The binder covered a surface of loops and short strands, bordered by helices, on a bacterial 2-amino-4-hydroxy-6-hydroxymethyldihydropteridine pyrophosphokinase, an enzyme of folate synthesis. Nonpolar and aromatic side chains lay there among charged ones and exposed backbone. The binder was a 114-residue nanobody, numbered here sequentially along the chain rather than by an antibody scheme. All structures and outcomes were computed, and none was backed by experiment.

Target sequence: MWTRCIIALGSNLGDKRTNLNYALDRLEETSHIRVETRSSYRETDPVGYVDQPRFLNAAALLSTRLSPVDLLGAMQKIEADMGRQRTVIWGPRTIDLDLLFYGDSVVNTLELVLPHPGIQERLFVLDPLVEIASEWIHPVYKKSVYELRQELIAWIIRHHGNRSADYADYRRL

Starting nanobody: QVQLVETGGGLVQPGGSLRLSCTASGFTLGDFDVTWYRQAPGKQRELVAVIGMFGSFTNYTDSVRGRFTISRDNTKNMVYLQMNSLKPEDTAVYYCNVYKGHSWGQGTQVTVSS

Structure prediction before any mutation:
Amino acid sequence: MWTRCIIALGSNLGDKRTNLNYALDRLEETSHIRVETRSSYRETDPVGYVDQPRFLNAAALLSTRLSPVDLLGAMQKIEADMGRQRTVIWGPRTIDLDLLFYGDSVVNTLELVLPHPGIQERLFVLDPLVEIASEWIHPVYKKSVYELRQELIAWIIRHHGNRSADYADYRRL
Amino acid sequence: QVQLVETGGGLVQPGGSLRLSCTASGFTLGDFDVTWYRQAPGKQRELVAVIGMFGSFTNYTDSVRGRFTISRDNTKNMVYLQMNSLKPEDTAVYYCNVYKGHSWGQGTQVTVSS
């Protein structure tokens, strides 16, 4: 059975656009994975004096016959082949692939939390999600990704105002 | 050096409560989604609870839902696990970590004696 799922992609090392394209090509070449839609690629400008390379971010809607754990494994293999070191929390990252949703599944295991815990707190995740799947329902909160984005914007305005430097740190998944 | 520090464990009677605390040295915990895990002797480490970096997302494994509450105070660089209605089955070493983190602290022992 084919299940629709959504992933996040990010790159902050090397030719970032080429890295995102290559990762999506590798996903499409994987048996039982189809890339249905990809968002535009977005680079968020630093909003303070941050000493980190900018990320290029996107989301993709996939269809798969793989289980959530097997899909995660396929994604991790692509990350490893592209040179990501999973033991270096602060290191540069050629590619990050994160599973955001797998249908309406709720998973809470050592290996995998679905929906991803970072979705509703990160505009760099919600913006591309709204572009490709604005009506997708978060199975825990029963709100669309569009509604979640609007709530985050309102929350940021109430709690941050003009604290744009703190906002730049939201890129971590 | 990068290190997770768990505190607040102890010996408690069934039905009792404990509050565990999690902080980090060498990095700011408030920049991360944080999970609590536990490991009973001879068993695999399992997820207990997860909280998003701003605290707007929380979730729990089914066996603790309604009894445990994960929370955070980013001004203090702390994440907490409030454990109520404790059962002997909750006996384990409890660990916090960033979601998908590879560095583990020593953990804190929780023992619920019947």
């Amino acid at each position: 059975m084919w299940t629709r799922c959504i992933i996040a992609l990010g790159s902050n090392l090397g030719d970032k656009r080429t890295n995102l394209n290559y990762a999506l090509d590798r996903l499409e070449e994987t048996s039982h994975i189809r890339v249905e839609t990809r968002s535009s690629y977005r680079e968020t400008d630093p909003v303070g004096y941050v000493d980190q390379p900018r990320f290029l971010n996107a989301a993709a809607l996939l269809s798969t016959r793989l289980s959530p754990v097997d899909l995660l494994g396929a994604m991790q293999k692509i990350e490893a082949d592209m040179g990501r070191q999973r033991t270096v929390i602060w290191g540069p990252r050629t590619i990050d692939l994160d599973l955001l949703f797998y249908g309406d599944s709720v998973v809470n295991t050592l290996e995998l939390v679905l929906p991803h815990p970072g979705i509703q707190e990160r505009l760099f995740v919600l913006d591309p999600l709204v572009e490709i799947a604005s009506e997708w329902i978060h199975p825990v909160y029963k709100k669309s990704v569009y509604e979640l984005r609007q709530e985050l914007i309102a929350w940021i305005i109430r709690h941050h105002g003009n604290r744009s430097a703190d906002y730049a740190d939201y890129r971590r998944l | 050096q990068v290190q997770l520090v768990e505190t607040g464990g102890g010996l408690v009677q069934p039905g009792g409560s404990l509050r565990l605390s999690c902080t980090a040295s060498g990095f700011t915990l408030g920049d991360f989604d944080v999970t609590w895990y536990r490991q009973a002797p001879g068993k695999q480490r399992e997820l207990v609870a997860v909280i998003g970096m701003f605290g707007s997302f929380t979730n729990y494994t089914d066996s603790v839902r309604g009894r445990f509450t994960i929370s955070r105070d980013n001004t203090k660089n702390m994440v907490y696990l409030q454990m109520n209605s404790l059962k002997p089955e909750d006996t384990a070493v409890y660990y916090c970590n960033v979601y998908k983190g590879h560095s583990w602290g020593q953990g804190t022992q929780v023992t619920v004696s019947s």

At the start, the binder's CDR2 lay across target Pro117, Gln120, Glu121 and Tyr141. CDR1 reached target Trp90 and Arg122, CDR3 met Asp98, Val113, His116 and Pro117, and the framework rested against Asn108, Thr109 and Leu110. Each design was made from the incumbent, the best design up to that point, and compared with it.

## Design 1: Tyr99Met

Tyr99Met, in CDR3, came out far behind the starting design in the prediction. The tyrosine had hydrogen-bonded to the backbone of target Val113 and packed against Val113, His116 and Pro117. With methionine, the binder could not be placed reliably. Losing both the hydroxyl and the flat ring probably removed an anchor.

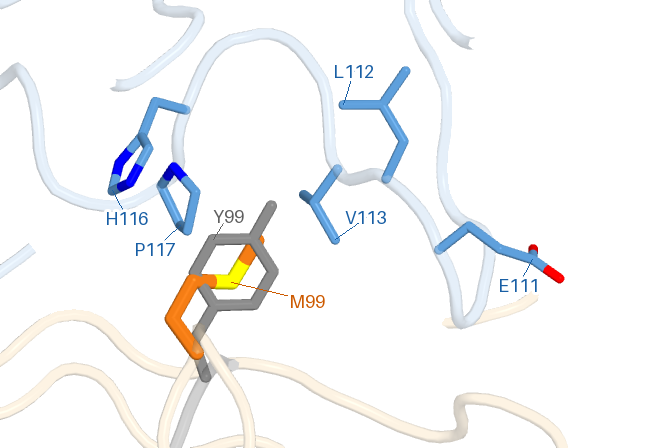
Tyr99Met near target Val113, His116 and Pro117, with the old side chain gray, the new one orange and the target's residues blue. Each close-up shows one of several predicted models, with close polar atoms joined by dashes; only those that persist from model to model count as bonds in the text.

## Design 2: Gly55Pro

Gly55Pro, in CDR2, underperformed badly in silico. The glycine's backbone had hydrogen-bonded to target Glu121, whereas the variant had no dependable pose. Proline lacks an amide hydrogen and tightly restricts the backbone, so it may have been unable to follow the loop's path.

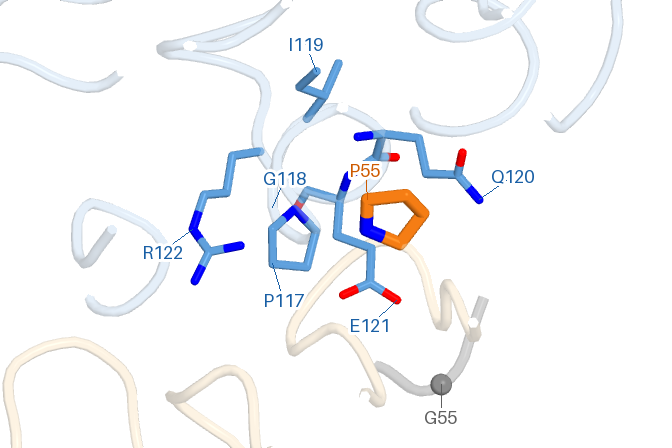
Gly55Pro laid onto the earlier design's pose, near target Gln120, Glu121 and Arg122.

## Design 3: Lys100Thr

The CDR3 edit Lys100Thr was greatly inferior by the score. The lysine had formed a salt bridge with target Asp98, which a short, neutral threonine cannot do. The modelled binding mode became uncertain, suggesting that this charge pair helped to position the nanobody.

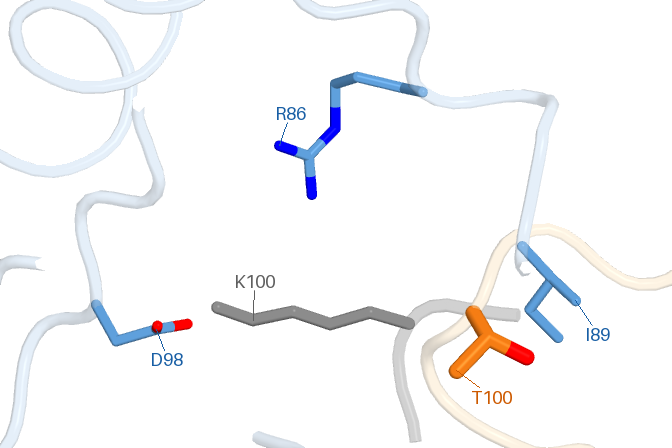
Lys100Thr laid onto the earlier design's pose, near target Arg86, Ile89 and Asp98.

## Design 4: Gly55Ala

With Gly55Ala, the design came out behind in the prediction. Alanine kept the backbone hydrogen bond to target Glu121, and binder Met53 and Trp104 even gained packing against target Glu121 and Leu110, respectively. These contacts did not explain the loss. The loop may have needed a backbone shape that glycine adopts more easily.

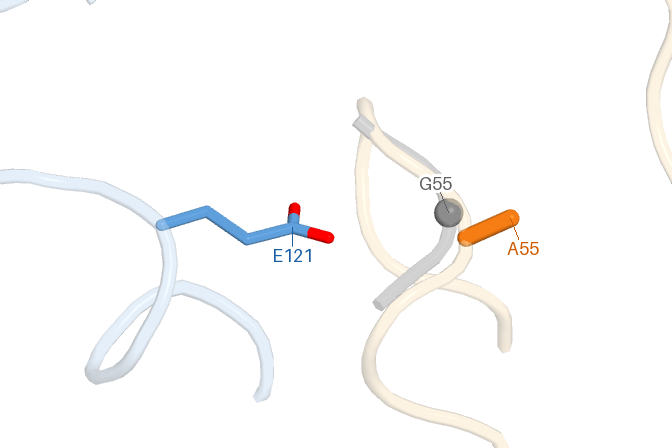
Gly55Ala beside target Glu121.

## Design 5: Gly52His

Gly52His, also in CDR2, fell far behind in the prediction. The glycine had only grazed target Pro117 and Glu121, and the histidine variant found no convincing placement. The sparse contact probably did not mark a cavity, and an imidazole ring may have crowded the target or the binder's own loop.

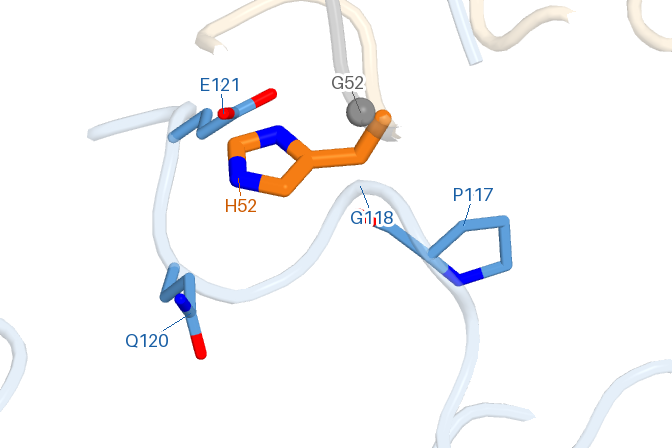
Gly52His laid onto the earlier design's pose, near target Pro117, Gly118, Gln120 and Glu121.

## Design 6: Asp31Asn

Asp31Asn, in CDR1, outperformed the starting design in silico and became the incumbent. The aspartate had brushed target Arg122, while the asparagine made no consistent contact, and binder Phe54 lost its packing against target Tyr170. The edit removed a negative charge with little change in size, but nothing in the contacts accounted for the gain.

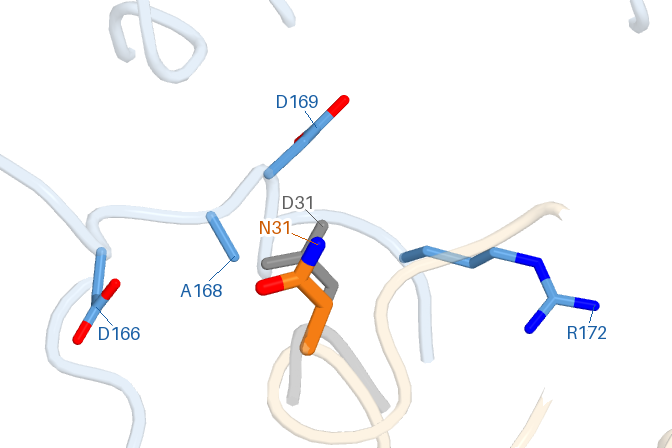
Asp31Asn with target Asp166, Ala168, Asp169 and Arg172.

## Design 7: Ser56Asp

By the score, the CDR2 edit Ser56Asp was far inferior. The serine had made backbone hydrogen bonds with target Gln120, Glu121 and Tyr141, bonded to Gln120 and Glu121 through its side chain, and packed against Glu121. The aspartate variant gave no trustworthy complex. A carboxylate so close to Glu121 was probably repelled, unsettling this network.

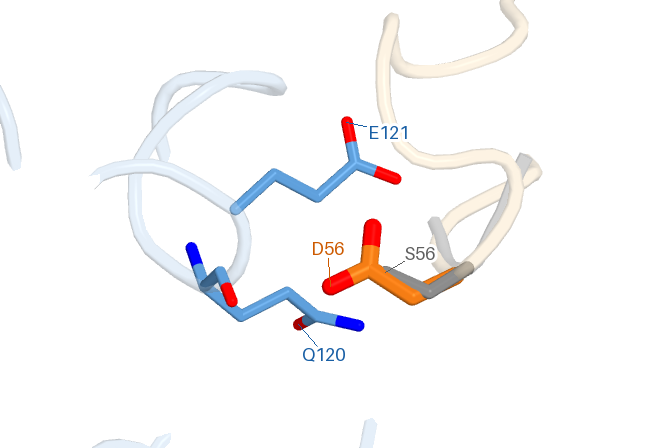
Ser56Asp laid onto the earlier design's pose, beside target Gln120 and Glu121.

## Design 8: Asp33Asn

Asp33Asn, in CDR1, underperformed the incumbent by a wide margin in silico. The aspartate had rested on target Pro117 and formed a salt bridge with Arg122, despite lying near the like charge of Glu121. With asparagine, the pose was left in doubt. The salt bridge apparently mattered more than any relief from that repulsion.

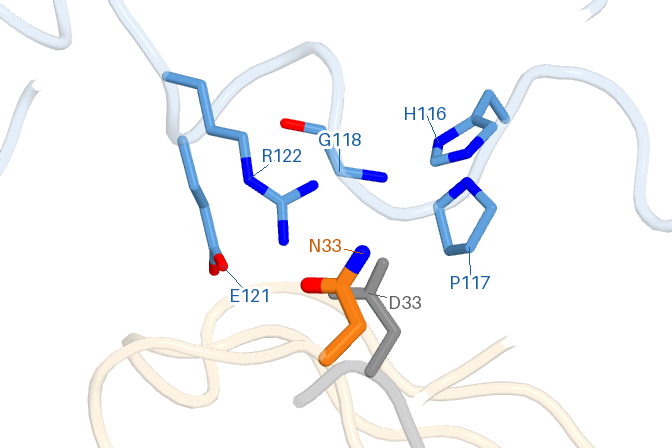
Asp33Asn near target Pro117, Glu121 and Arg122.

## Design 9: Asp33Glu

Asp33Glu came out far behind in the prediction. Glutamate kept the target Pro117 contact and the Arg122 salt bridge, and added a hydrogen bond to the backbone of Gly118. However, binder Leu47 lost target Thr109, Val50 lost Pro117, and Gly55 lost its backbone bond to Glu121. The extra methylene seemed to shift the binder, so this position probably needed aspartate's length as well as its charge.

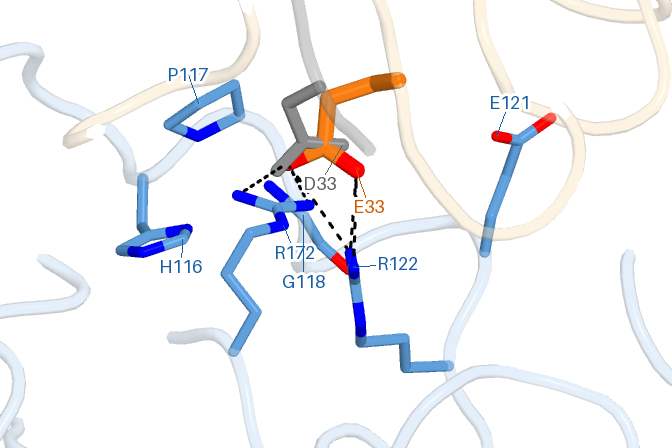
Asp33Glu near target Pro117, Gly118, Glu121 and Arg122.

## Design 10: Phe57Tyr

The CDR2 edit Phe57Tyr was superior by the score and was carried forward alongside Asn31. Tyrosine preserved the ring's packing against target Pro117, Gln120, His138 and Tyr141 and extended it to Val140. No new hydrogen bond appeared, so the hydroxyl most likely helped by filling out the site.

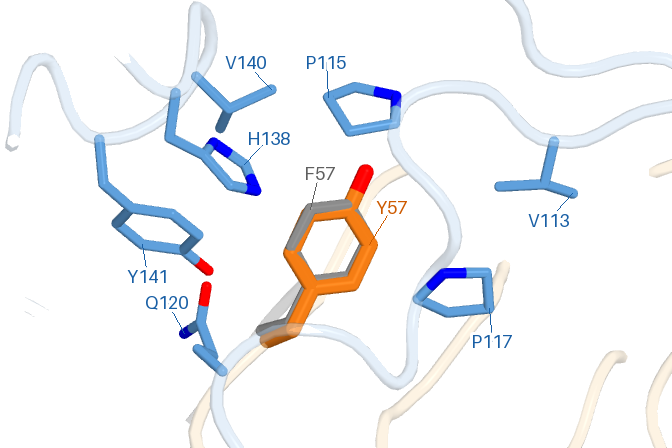
Phe57Tyr among target Pro117, Gln120, His138, Val140 and Tyr141.

## Design 11: Tyr99Arg

In silico, Tyr99Arg underperformed heavily. The tyrosine's packing and its bond to the target Val113 backbone gave way to an unresolved binding mode. Arginine can donate hydrogen bonds, but its flexible, charged side chain was probably a poor substitute for a rigid ring against target Val113, His116 and Pro117.

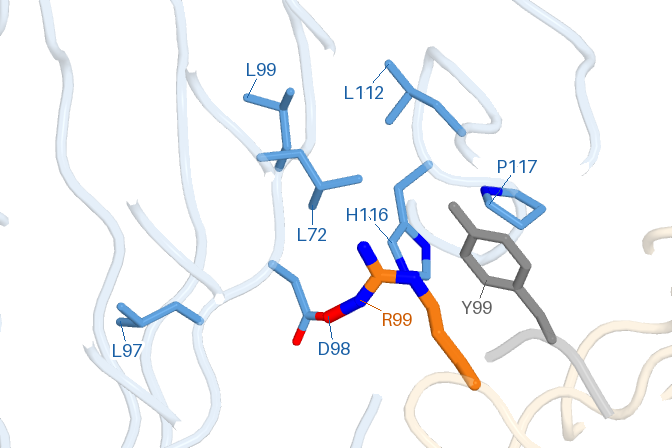
Tyr99Arg with target Asp98, Leu112, His116 and Pro117.

## Design 12: Tyr99Leu

Tyr99Leu was much inferior to the incumbent by the score. Leucine still touched target Val113, His116 and Pro117 but could not bond to the Val113 backbone. Binder Met53 also lost target Arg122, and Phe54 exchanged Trp155 for Tyr170. Together with methionine and arginine, this suggested that the site needed tyrosine's combination of ring and hydroxyl, although their separate contributions were not isolated.

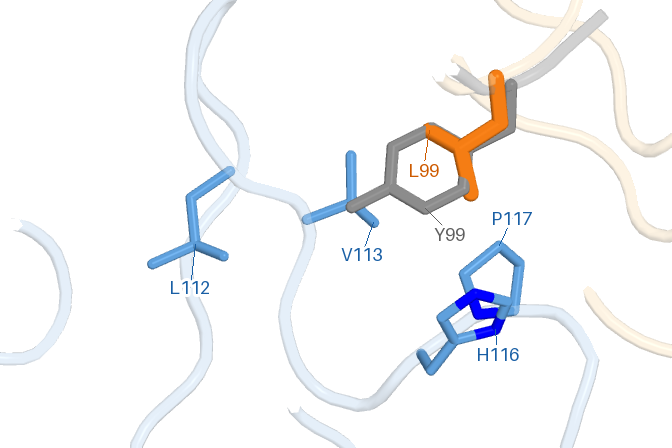
Tyr99Leu near target Leu112, Val113, His116 and Pro117.

## Design 13: Tyr57Ala

The prediction put Tyr57Ala far behind the incumbent. The tyrosine had spanned target Pro117, Gln120, His138, Val140 and Tyr141, and without it the nanobody had no well-defined position. A methyl group could cover little of that surface, which pointed to the aromatic ring as a main support of the interface.

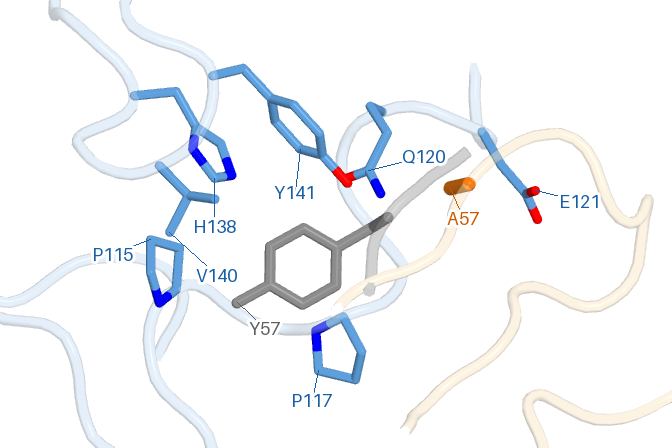
Tyr57Ala near target Pro117, Gln120, His138, Val140 and Tyr141.

## Design 14: Ser56Arg

Ser56Arg came out ahead in the prediction and joined Asn31 and Tyr57 in the incumbent. Arginine retained the backbone hydrogen bonds to target Gln120, Glu121 and Tyr141. Its side chain, in place of serine's bonds, hydrogen-bonded to the Gln120 backbone and packed against Leu152 and Trp155 as well as Glu121.

Nearby, binder Tyr57 gained a backbone bond to target Glu121 while Met53 and Gly55 lost theirs, and binder Asp33 no longer lay close to that glutamate. The longer reach onto the target helix probably helped. Positive charge may also have suited a spot where aspartate fared poorly, though arginine formed no salt bridge.

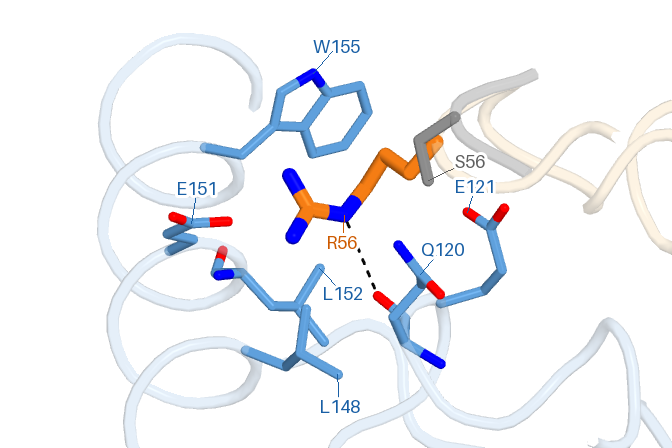
Ser56Arg near target Gln120, Glu121, Leu152 and Trp155.

## Design 15: Val50Tyr

Val50Tyr, in CDR2, underperformed sharply in silico. Like valine, tyrosine packed against target Pro117, and it added hydrogen bonds to the Pro117 backbone and to Gln120. Binder Met53 regained its backbone bond to target Glu121, and Phe54 reached Leu152. Against this, binder Arg56 lost its packing and backbone bond with Glu121, while Asp33 left Pro117 and again approached Glu121. The bulky ring appeared to make its bonds by displacing its neighbors.

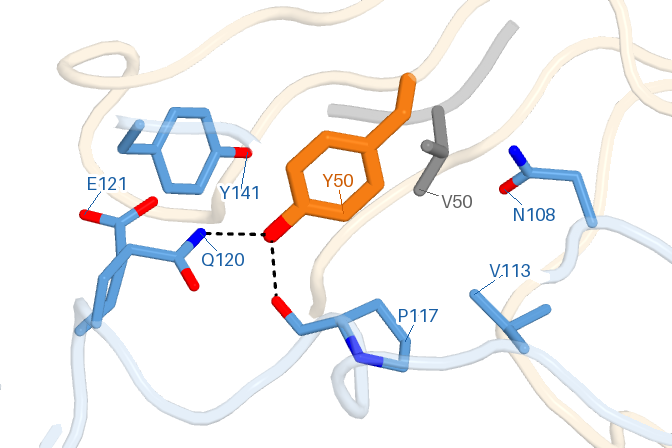
Val50Tyr near target Pro117, Gln120 and Glu121.

## Design 16: Gly55Val

Gly55Val proved far inferior by the score. In this incumbent the glycine only skimmed target Glu121, as did the valine. Binder Arg56 left target Trp155 and instead packed and formed a salt bridge with Glu151. A branched residue probably strained the loop and redirected the arginine, and the new charge pair did not compensate.

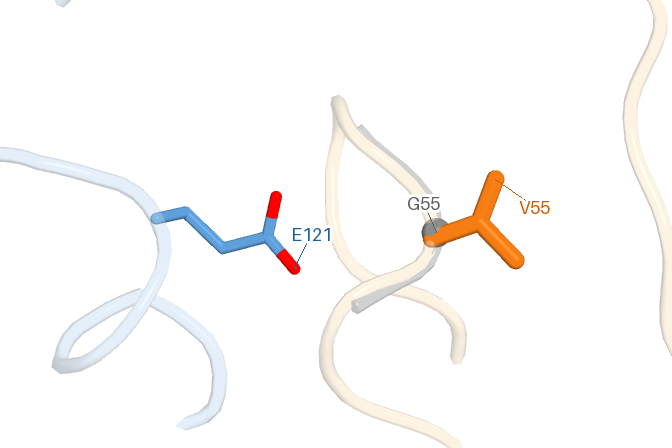
Gly55Val beside target Glu121.

## Design 17: Asn31Asp

The reversal Asn31Asp came out about level in the prediction, and the incumbent kept Asn31. By then the asparagine packed against target Arg171, whereas the restored aspartate made only glancing contact with Arg122. Asparagine's earlier advantage was therefore not evident once Arg56 and Tyr57 were present, suggesting a peripheral position whose effect depended on context.

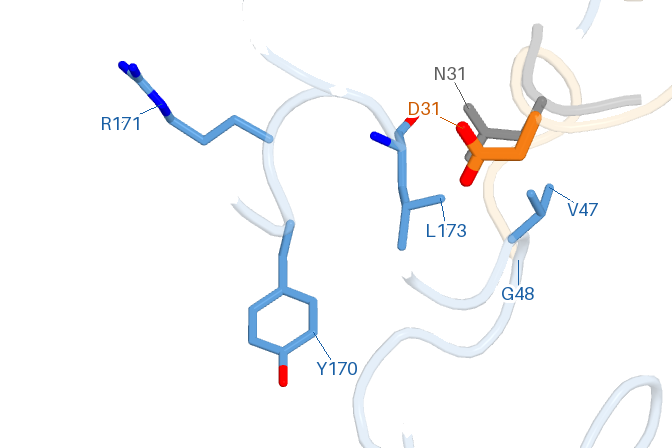
Asn31Asp with target Tyr170, Arg171 and Leu173.

## Design 18: Gly55Asp

With Gly55Asp, the design underperformed the incumbent greatly in silico. Aspartate, like glycine, had little contact with target Glu121, while binder Met53 gained packing against target Tyr170, and Phe54 against Tyr167 and Tyr170. Repulsion from Glu121 may have contributed, but neutral replacements had also lost ground. A need for glycine's backbone freedom best fitted all the variants at this position.

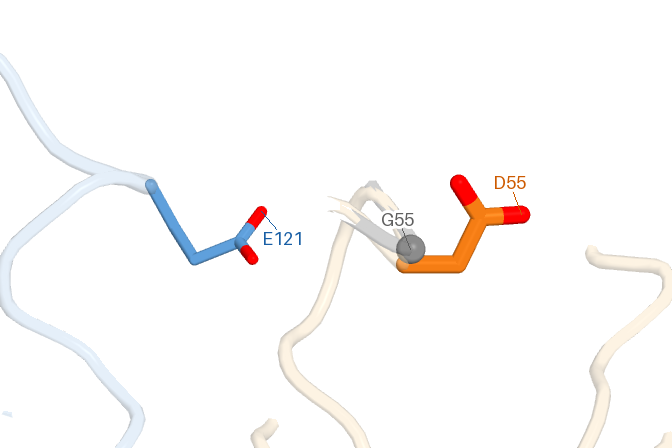
Gly55Asp beside target Glu121.

## The overall best design

The best design was design 14, carrying Asp31Asn, Ser56Arg and Phe57Tyr. It came out far ahead of the starting nanobody in the prediction, and its interface was modelled with confidence.

Final nanobody: QVQLVETGGGLVQPGGSLRLSCTASGFTLGNFDVTWYRQAPGKQRELVAVIGMFGRYTNYTDSVRGRFTISRDNTKNMVYLQMNSLKPEDTAVYYCNVYKGHSWGQGTQVTVSS

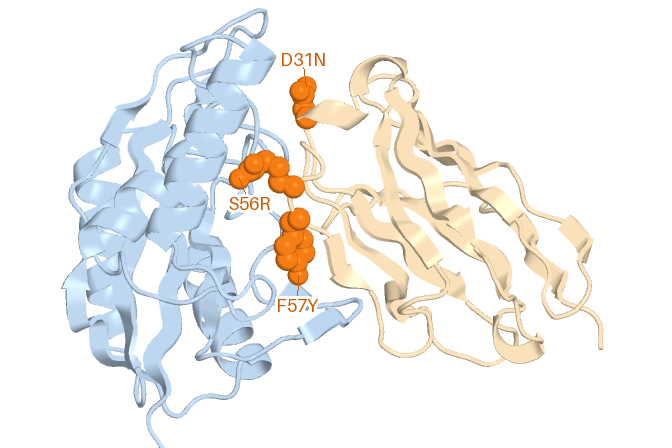
The whole final complex, with the target pale blue, the binder pale orange and the side chains that differ from the start as orange spheres.

## What the target wanted from a binder

The predictions favored a close fit around target Pro117, Gln120 and Glu121, carried largely by CDR2. Binder position 57 needed an aromatic ring, preferably tyrosine, reaching target His138, Val140 and Tyr141. Position 56 did best with arginine, which kept the backbone hydrogen bonds and extended to target Leu152 and Trp155.

The other apparent anchors were binder Tyr99, packed against the target and bonded to its Val113 backbone, Asp33 paired with target Arg122, and Lys100 paired with target Asp98. Position 31 accepted asparagine or aspartate in the final background. Binder Phe54 on target Trp155 and the framework contacts around target Leu110 were present in the final complex, but those binder residues were never edited, so their importance remained untested.

The predictions argued against replacing binder Gly55, adding bulk at positions 50 or 52, placing an acid at 56, neutralizing or lengthening Asp33, and giving up Lys100 or the rings at 57 and 99. A new hydrogen bond or salt bridge was a poor guide when it came at the expense of existing contacts. The favored interface edits extended a side chain's reach while preserving the packing and backbone bonds that its position already made.